Designing a minibinder against a Sen15 domain protein

The target is the tRNA-splicing endonuclease subunit Sen15 domain-containing protein from Peniophora sp. CONT.

Target sequence: MEAHPTFAALAPFFARYSPAVQGVAFQTYNDLLLSQRWADPRVLDLPACVRCAFEGVPPNSDCRALVVPCALVESISLDWLDRAFEGMDRPEKIFLAIVSDDSSIVYYKLTACINKPPV

Starting binder sequence: SNSRLYLRMILSDRSDGKKSFSIEAEADDENQRRALSILGRLIELILENDPDARVEITIEPVSYLR

Co-folded model of the target and the binder:
Amino acid sequence: MEAHPTFAALAPFFARYSPAVQGVAFQTYNDLLLSQRWADPRVLDLPACVRCAFEGVPPNSDCRALVVPCALVESISLDWLDRAFEGMDRPEKIFLAIVSDDSSIVYYKLTACINKPPV
Amino acid sequence: SNSRLYLRMILSDRSDGKKSFSIEAEADDENQRRALSILGRLIELILENDPDARVEITIEPVSYLR
């Protein structure tokens, strides 16, 4: 097993989850650190969605943000989204990192129970 | 980046009516096709799993969001 620093941060979670979840998590965490340049990243557990999640400080923010890694082939549903929010203690928002098979990642801001713009 | 595309999908549970989610992204010119492709796949997955879900899609240039 590798001694790569990113893998070491994820290792406590890898035994719990499938290789597909491990791969998506590894790709997302690397992207947050190396491409998106988030500060103070941490790995969290999100068993309600059978994966790990991440938090850290985006480069143009002074607030911590939450990221849930996901591959498009997974069973995403309204219930799955609800479980993600509940499993992370009802945050105001989550960034959903959608990982493609070419290793590209698109981040979507996910919010719950809010259909009107803030005013 | 030179141009950005704003994407938003609002999902709601027709039977519950109170379970609602907003999924948003801004995509630069390098990621626009990928972001649109992912959005389309997300719509397929949601409707397969929640066939009664209401899905609203907004796609606009960023300048329309001010």

All structures and outcomes here are predictions from a model, untested by experiment.

1. How does the starting binder fare with I38->M/R41->W/D50->Y? It comes out far behind in the prediction. The binder's helix originally sets I38 among target L72, I98, V106 and Y108, and R41 against L72, while its loop residue D50 hydrogen-bonds to the backbone of target L78. The variant cannot be placed reliably, so the loss cannot be traced to any one of these contacts.

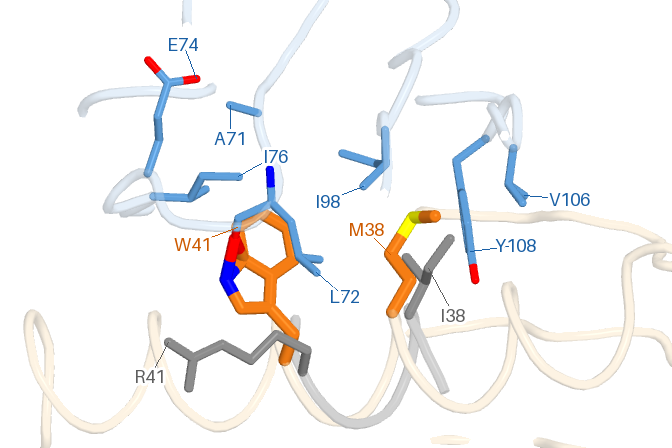
I38->M/R41->W near target L72, I98, V106 and Y108, with old side chains gray, new ones orange and target residues blue. Each close-up shows one of several predicted models, with close polar atoms joined by dashes; the text follows the consensus of the predictions, so the two can differ.

2. What does S22->D/I38->V/L39->K do to the starting design? The predicted effect is strongly negative. Binder D22 keeps the backbone hydrogen bond to target T111, V38 loses target L72 but retains its other neighbors, and K39, like the leucine, only grazes target Y108. These modest shifts do not explain so large a drop, though aspartate generally suits strands poorly and lysine may be costly beside a nonpolar surface.

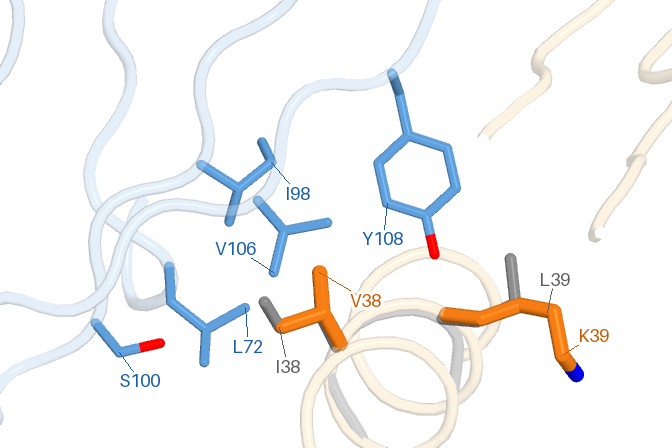
I38->V/L39->K beside target L72, I98, V106 and Y108.

3. Where does L11->K/E24->Y/R41->I leave the design? Far behind in the prediction. L11, on the binder's first strand, originally meets target L78; E24, on the second, pairs backbones with target K109; and helical R41 rests on target L72. A charge beside nonpolar L78 could be unfavorable, but with no dependable binding arrangement, that remains a guess.

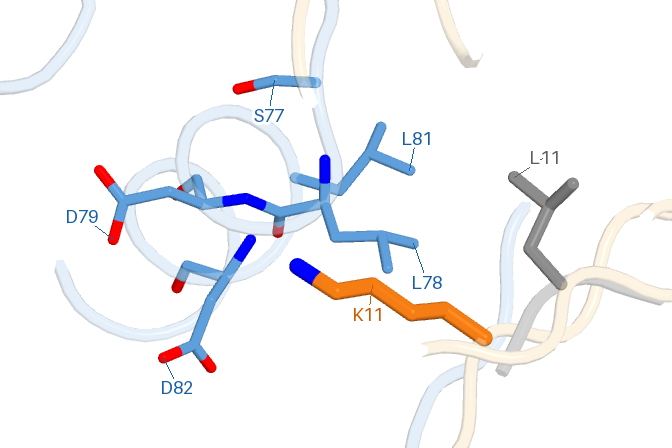
L11->K laid onto the earlier design's pose, near target L78, L81 and D82.

4. What follows from A25->F/L42->V/L45->K? This step has a large negative predicted effect. Binder F25, on the second strand, meets target Y108 as the alanine did. In the helix, where both leucines made only light contact, V42 engages target I98 and K45 reaches target V73. Elsewhere, binder L11 loses target L78 and binder I46 loses target S77. The bulky ring may shift the binder's seating, but the contacts single out no cause.

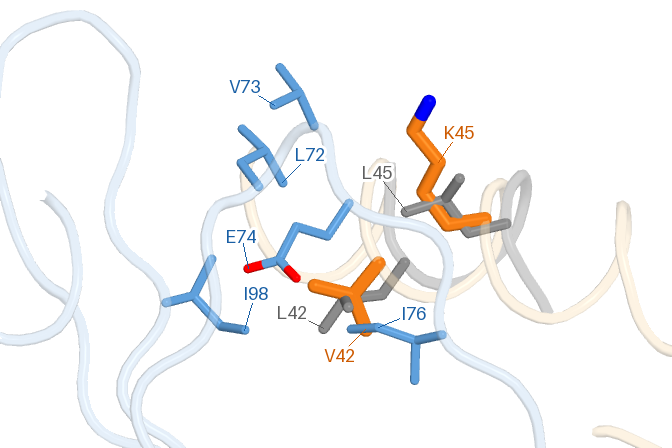
L42->V/L45->K with target L72, V73, I76 and I98.

5. How does L11->A/A35->V/D52->N compare with the start? It comes out ahead in the prediction, and all three changes enter the running best. Binder V35, in the helix, keeps its backbone hydrogen bond to target Y108 and adds nonpolar contact with V106 and Y108. Binder A11 largely withdraws from target L78, and loop position 52 has no lasting contact either way. Valine's fuller coverage of a hydrophobic patch is a plausible reason, though it is not tested alone.

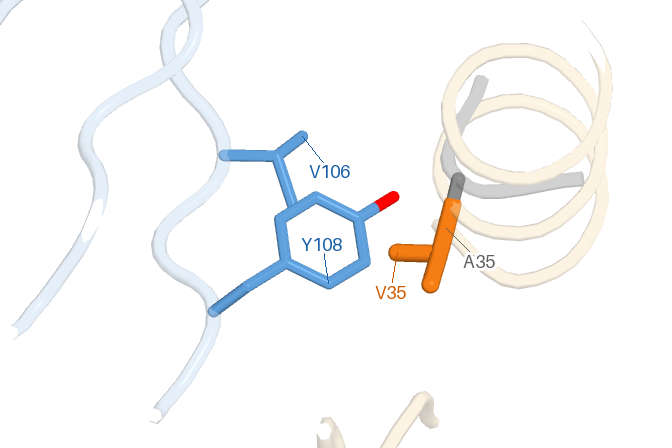
A35->V next to target V106 and Y108.

6. What happens when the running best takes F21->P/V35->A/L39->R? It falls far behind in the prediction. Binder F21, on the second strand, had occupied a pocket lined by target L78, L81, D82, F85, L110 and A112. Proline removes that ring and disfavors a regular strand. In the helix, alanine gives back the bulk just added, and arginine brings a charge to a position near target Y108. Any of these might explain why no reliable complex emerges.

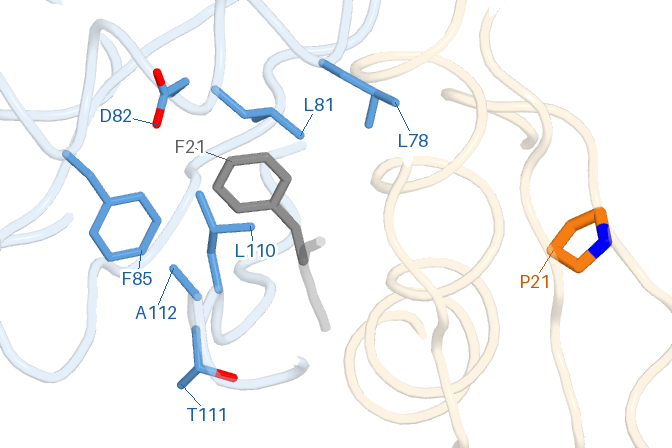
F21->P laid onto the earlier design's pose, among target L78, L81, F85 and L110.

7. And with F21->V/E24->A/L39->R? The predicted effect is again strongly negative, and the binder's placement is uncertain. Valine suits a strand but is much smaller than phenylalanine, suggesting that the pocket needs volume. However, alanine also removes the binder side chain lying along target K109, and L39->R recurs, so the causes remain entangled.

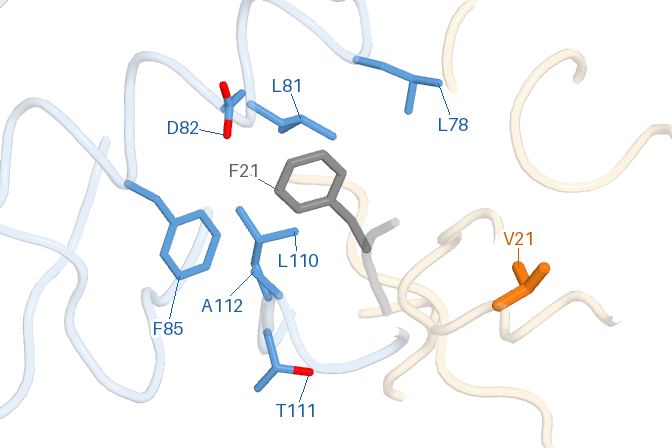
F21->V laid onto the earlier design's pose, with target L78, F85, L110 and A112.

8. How does E24->V/L45->W/N49->L turn out? It lands far behind in the prediction. In the running best's helix, L45 touches target I76, while N49 hydrogen-bonds to target S75 and the I76 backbone. Leucine's side chain cannot make those bonds, tryptophan may crowd the site, and valine removes a negative charge beside target K109. The modelled complex is too uncertain to distinguish these explanations.

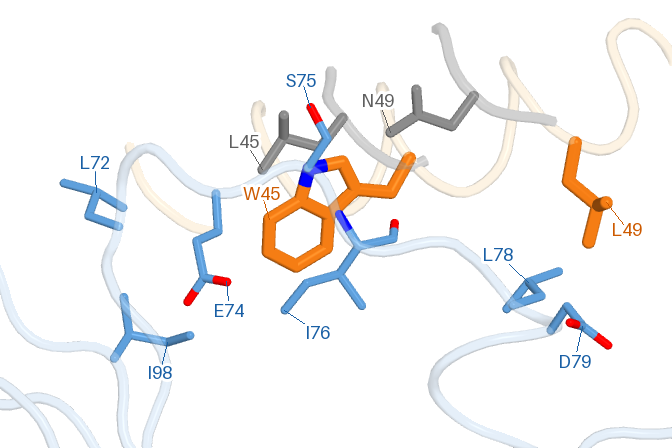
L45->W/N49->L near target E74, S75 and I76.

9. What is the result of E24->A/R34->P/L42->F? A large negative predicted effect. Binder R34 had hydrogen-bonded to target S104 and lain against V106; proline removes that reach and may distort the helix. The step also shortens the side chain facing target K109 and enlarges one that skimmed target I76 and I98. No trustworthy arrangement remains to show the new contacts.

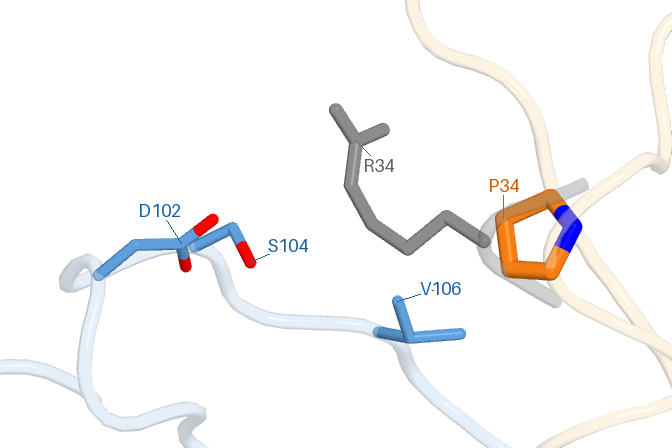
R34->P beside target D102, S104 and V106.

10. Which way does K19->R/F21->Q/R34->F move the design? It drops far behind in the prediction. On the binder's second strand, R19 keeps the salt bridge to target D79 and adds one to D82, while Q21 loses target D82, L110 and A112. Helical F34 stays against target S104 and V106 without the hydrogen bond. A polar amide probably suits the largely hydrophobic pocket poorly, and the extra salt bridge does not rescue the combination.

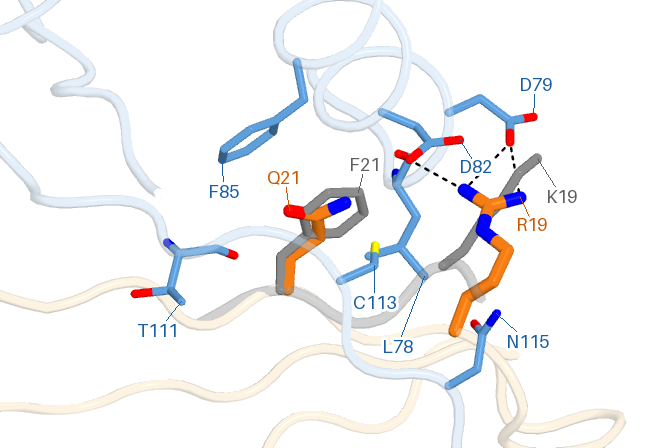
K19->R/F21->Q with target L78, D79, D82 and F85.

11. What does S20->V/S22->A/E60->M bring? The predicted effect is positive, and all three changes are carried forward. Where binder S20 only brushed the target, V20 makes a backbone hydrogen bond with target C113 and nestles against C113 and K116. Binder A22 preserves the backbone bond to target T111, while position 60, on the third strand, remains without steady contact. Valine favors extended backbones and may steady the strand pairing, although the credit belongs to the set.

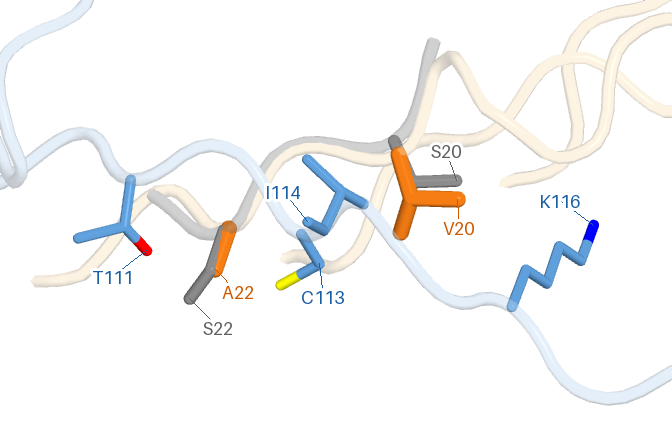
S20->V/S22->A along target T111, C113 and K116.

12. How does R34->K/I38->T/L45->K compare with this new running best? It comes out about level in the prediction and is not kept. Binder K34 loses the hydrogen bond to target S104, and T38 retains target I98 and Y108 but lets go of L72 and V106. Meanwhile, binder K45 reaches target V73 and binder L42 gains target Y108. Either the gains compensate, or those helix contacts matter less than they appear to.

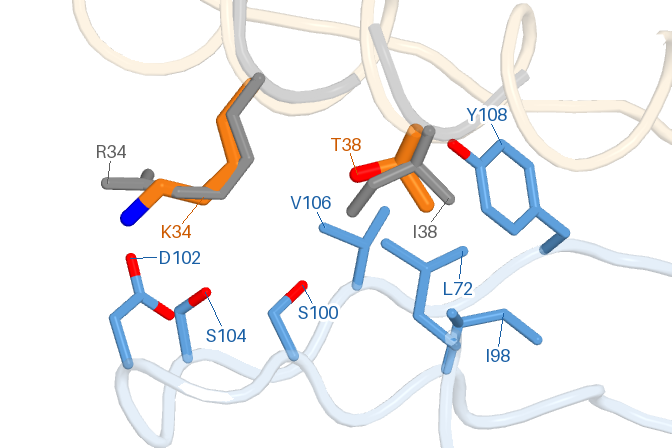
R34->K/I38->T near target I98, S104, V106 and Y108.

13. What comes of K18->I/F21->A/R34->Y? The predicted effect is heavily negative. Binder A21 makes a backbone bond to target T111 but gives up the pocket, and neighboring V20 loses its hold on target C113. Loop residue I18 gains target K116, while helical Y34 keeps V106 but loses S104 on the target. Emptying the pocket plausibly loosens the adjoining strand pairing as well.

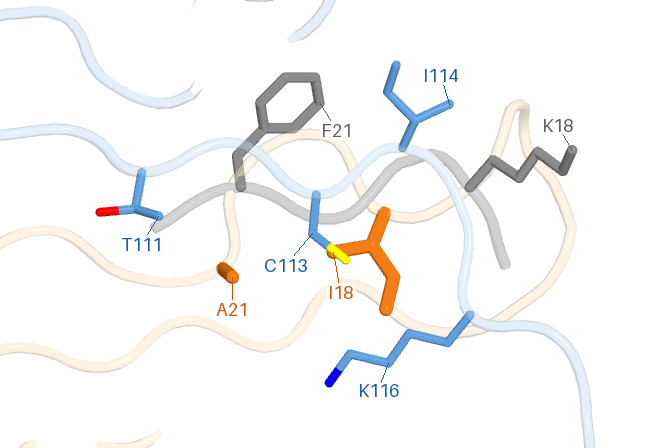
K18->I/F21->A near target T111, C113 and K116, with the old binder laid onto the new pose.

14. Where does N31->R/I38->T/D50->T stand? The predicted effect is roughly neutral, so the running best stays. Binder T38 loses target L72 but keeps I98, V106 and Y108, perhaps because threonine branches as isoleucine does. In the binder's loops, T50 gives up target S77 yet preserves the hydrogen bond to the L78 backbone, and R31 gains just a glancing contact with target V106. A small polar side chain seems sufficient at position 50.

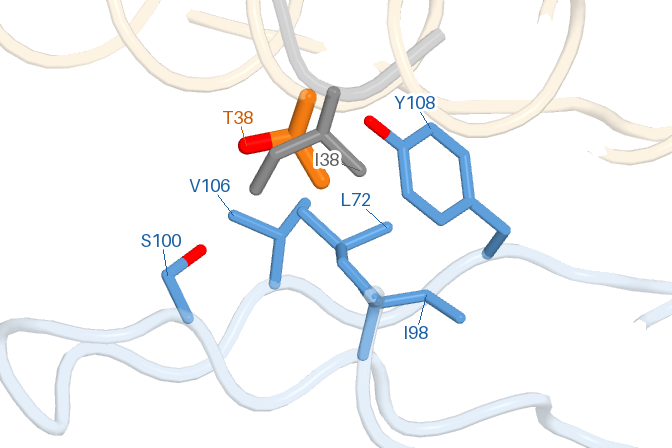
I38->T among target L72, I98, V106 and Y108.

15. What about L42->I/E48->R/V62->A? It finishes about even in the prediction and is set aside. Binder I42 contacts target I98 just as leucine did, as expected of two similarly sized nonpolar side chains. Helix position 48 and loop position 62 have no persistent contact with the target before or after.

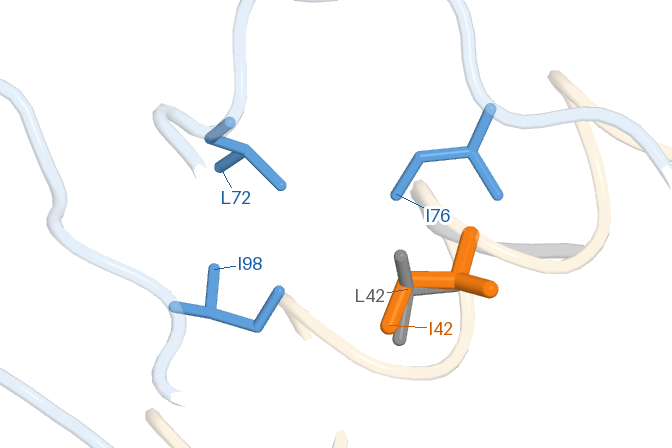
L42->I beside target L72, I76 and I98.

16. How does the design respond to V35->I/L42->Y/D50->E? It comes out behind in the prediction. Binder I35 adds target V106, Y42 adds target I76, and E50 keeps the aspartate's contacts with target S77 and L78. However, binder N49 loses both its bond to the target I76 backbone and its contact with S77. All three replacements are larger, so together they may nudge the helix end away from this target loop.

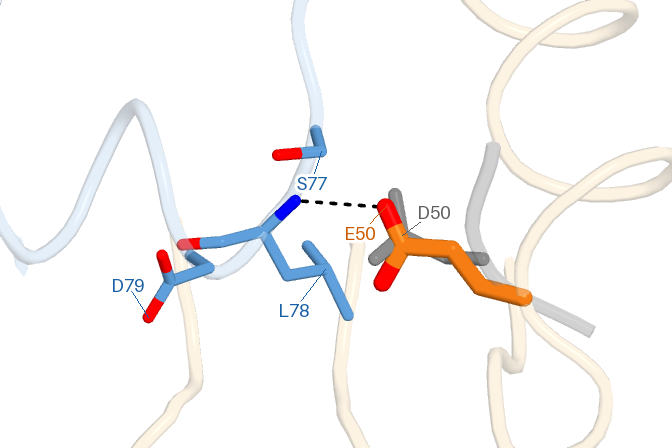
D50->E next to target S77, L78 and D79.

17. What is the effect of D13->Y/F21->Y/I38->R? In the prediction it is strongly negative. On the binder's strands, Y13 gains a firmer contact with target L78, and Y21 keeps the pocket while adding a hydrogen bond to target D82. Helical R38 adds a salt bridge to target D102 and hydrogen bonds to I98 and S104. These gains do not explain the result. Burying a hydroxyl and a charge among nonpolar residues may cost more than the new bonds repay.

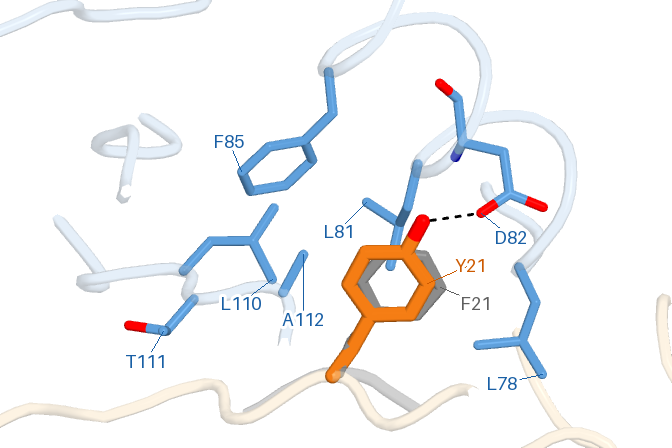
F21->Y among target L78, D82, F85 and L110.

18. How does V20->Y/E24->D/D50->I fare? It ends far behind in the prediction, with no convincing placement. In the running best, V20 fits against target C113 and K116, E24 forms a salt bridge with target K109, and D50 bonds to the target L78 backbone. Tyrosine may be too bulky, aspartate has less reach, and isoleucine's side chain cannot accept a hydrogen bond, so each could contribute.

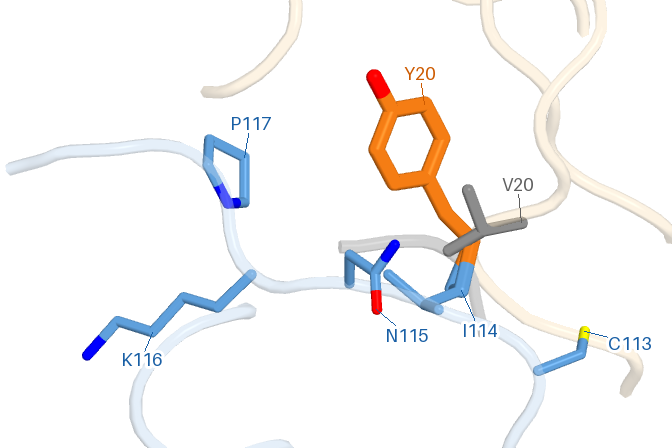
V20->Y near target C113, I114 and K116.

19. What does G17->R/F21->N/A22->F produce? A sharply negative predicted effect. Asparagine puts a small polar group in place of the binder's pocket-filling ring, arginine replaces a flexible loop glycine near target K116, and phenylalanine adds bulk where the strand pairs with target T111. The complex cannot be modelled with confidence, but losing F21 is the likeliest cause given the earlier steps.

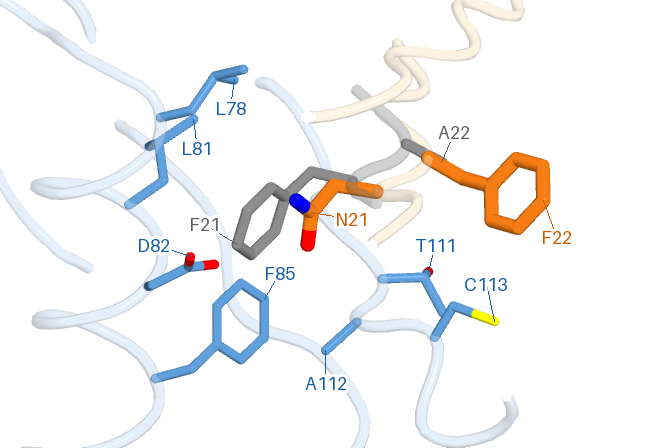
F21->N/A22->F with target L78, F85, T111 and A112.

The best design overall comes from step 11 and carries L11->A/S20->V/S22->A/A35->V/D52->N/E60->M. It comes out ahead of the start in the prediction, with a confidently modelled interface.

Final binder sequence: SNSRLYLRMIASDRSDGKKVFAIEAEADDENQRRVLSILGRLIELILENDPNARVEITIMPVSYLR

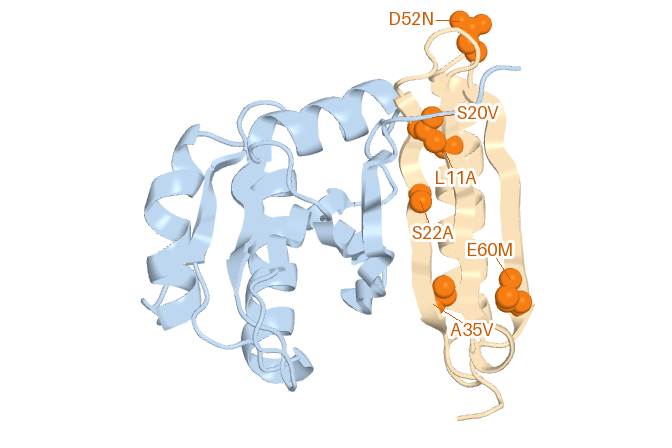
The whole final complex, with the target pale blue, the binder pale orange and side chains that differ from the start as orange spheres.

Against this target, the predictions favor a binder strand that pairs through positions 20, 22 and 24 with the backbone of target C113, T111 and K109. The preferred version has valine at 20, alanine at 22 and glutamate at 24, with I23 and A25 against target Y108. Phenylalanine at 21 appears central, filling the pocket around target L78, F85 and L110. Every variant replacing it falls far behind, even with tyrosine, though always alongside other changes.

On the binder's helix, the predictions favor compact, mostly nonpolar side chains at 35, 38, 39 and 42 over target I98, V106 and Y108. Threonine at 38, isoleucine at 42 and lysine in place of R34 appear tolerated. At the helix end, they favor short hydrogen-bonding side chains, asparagine at 49 and aspartate or threonine at 50, facing the target loop and the backbone of L78.

The combinations they disfavor put proline in the contacting strand or helix, positive charge at 38 or 39, aromatic bulk at 42, or nonpolar side chains at 49 or 50. Added contacts alone are a poor guide, since several variants gain hydrogen bonds or salt bridges and still come out behind in the prediction.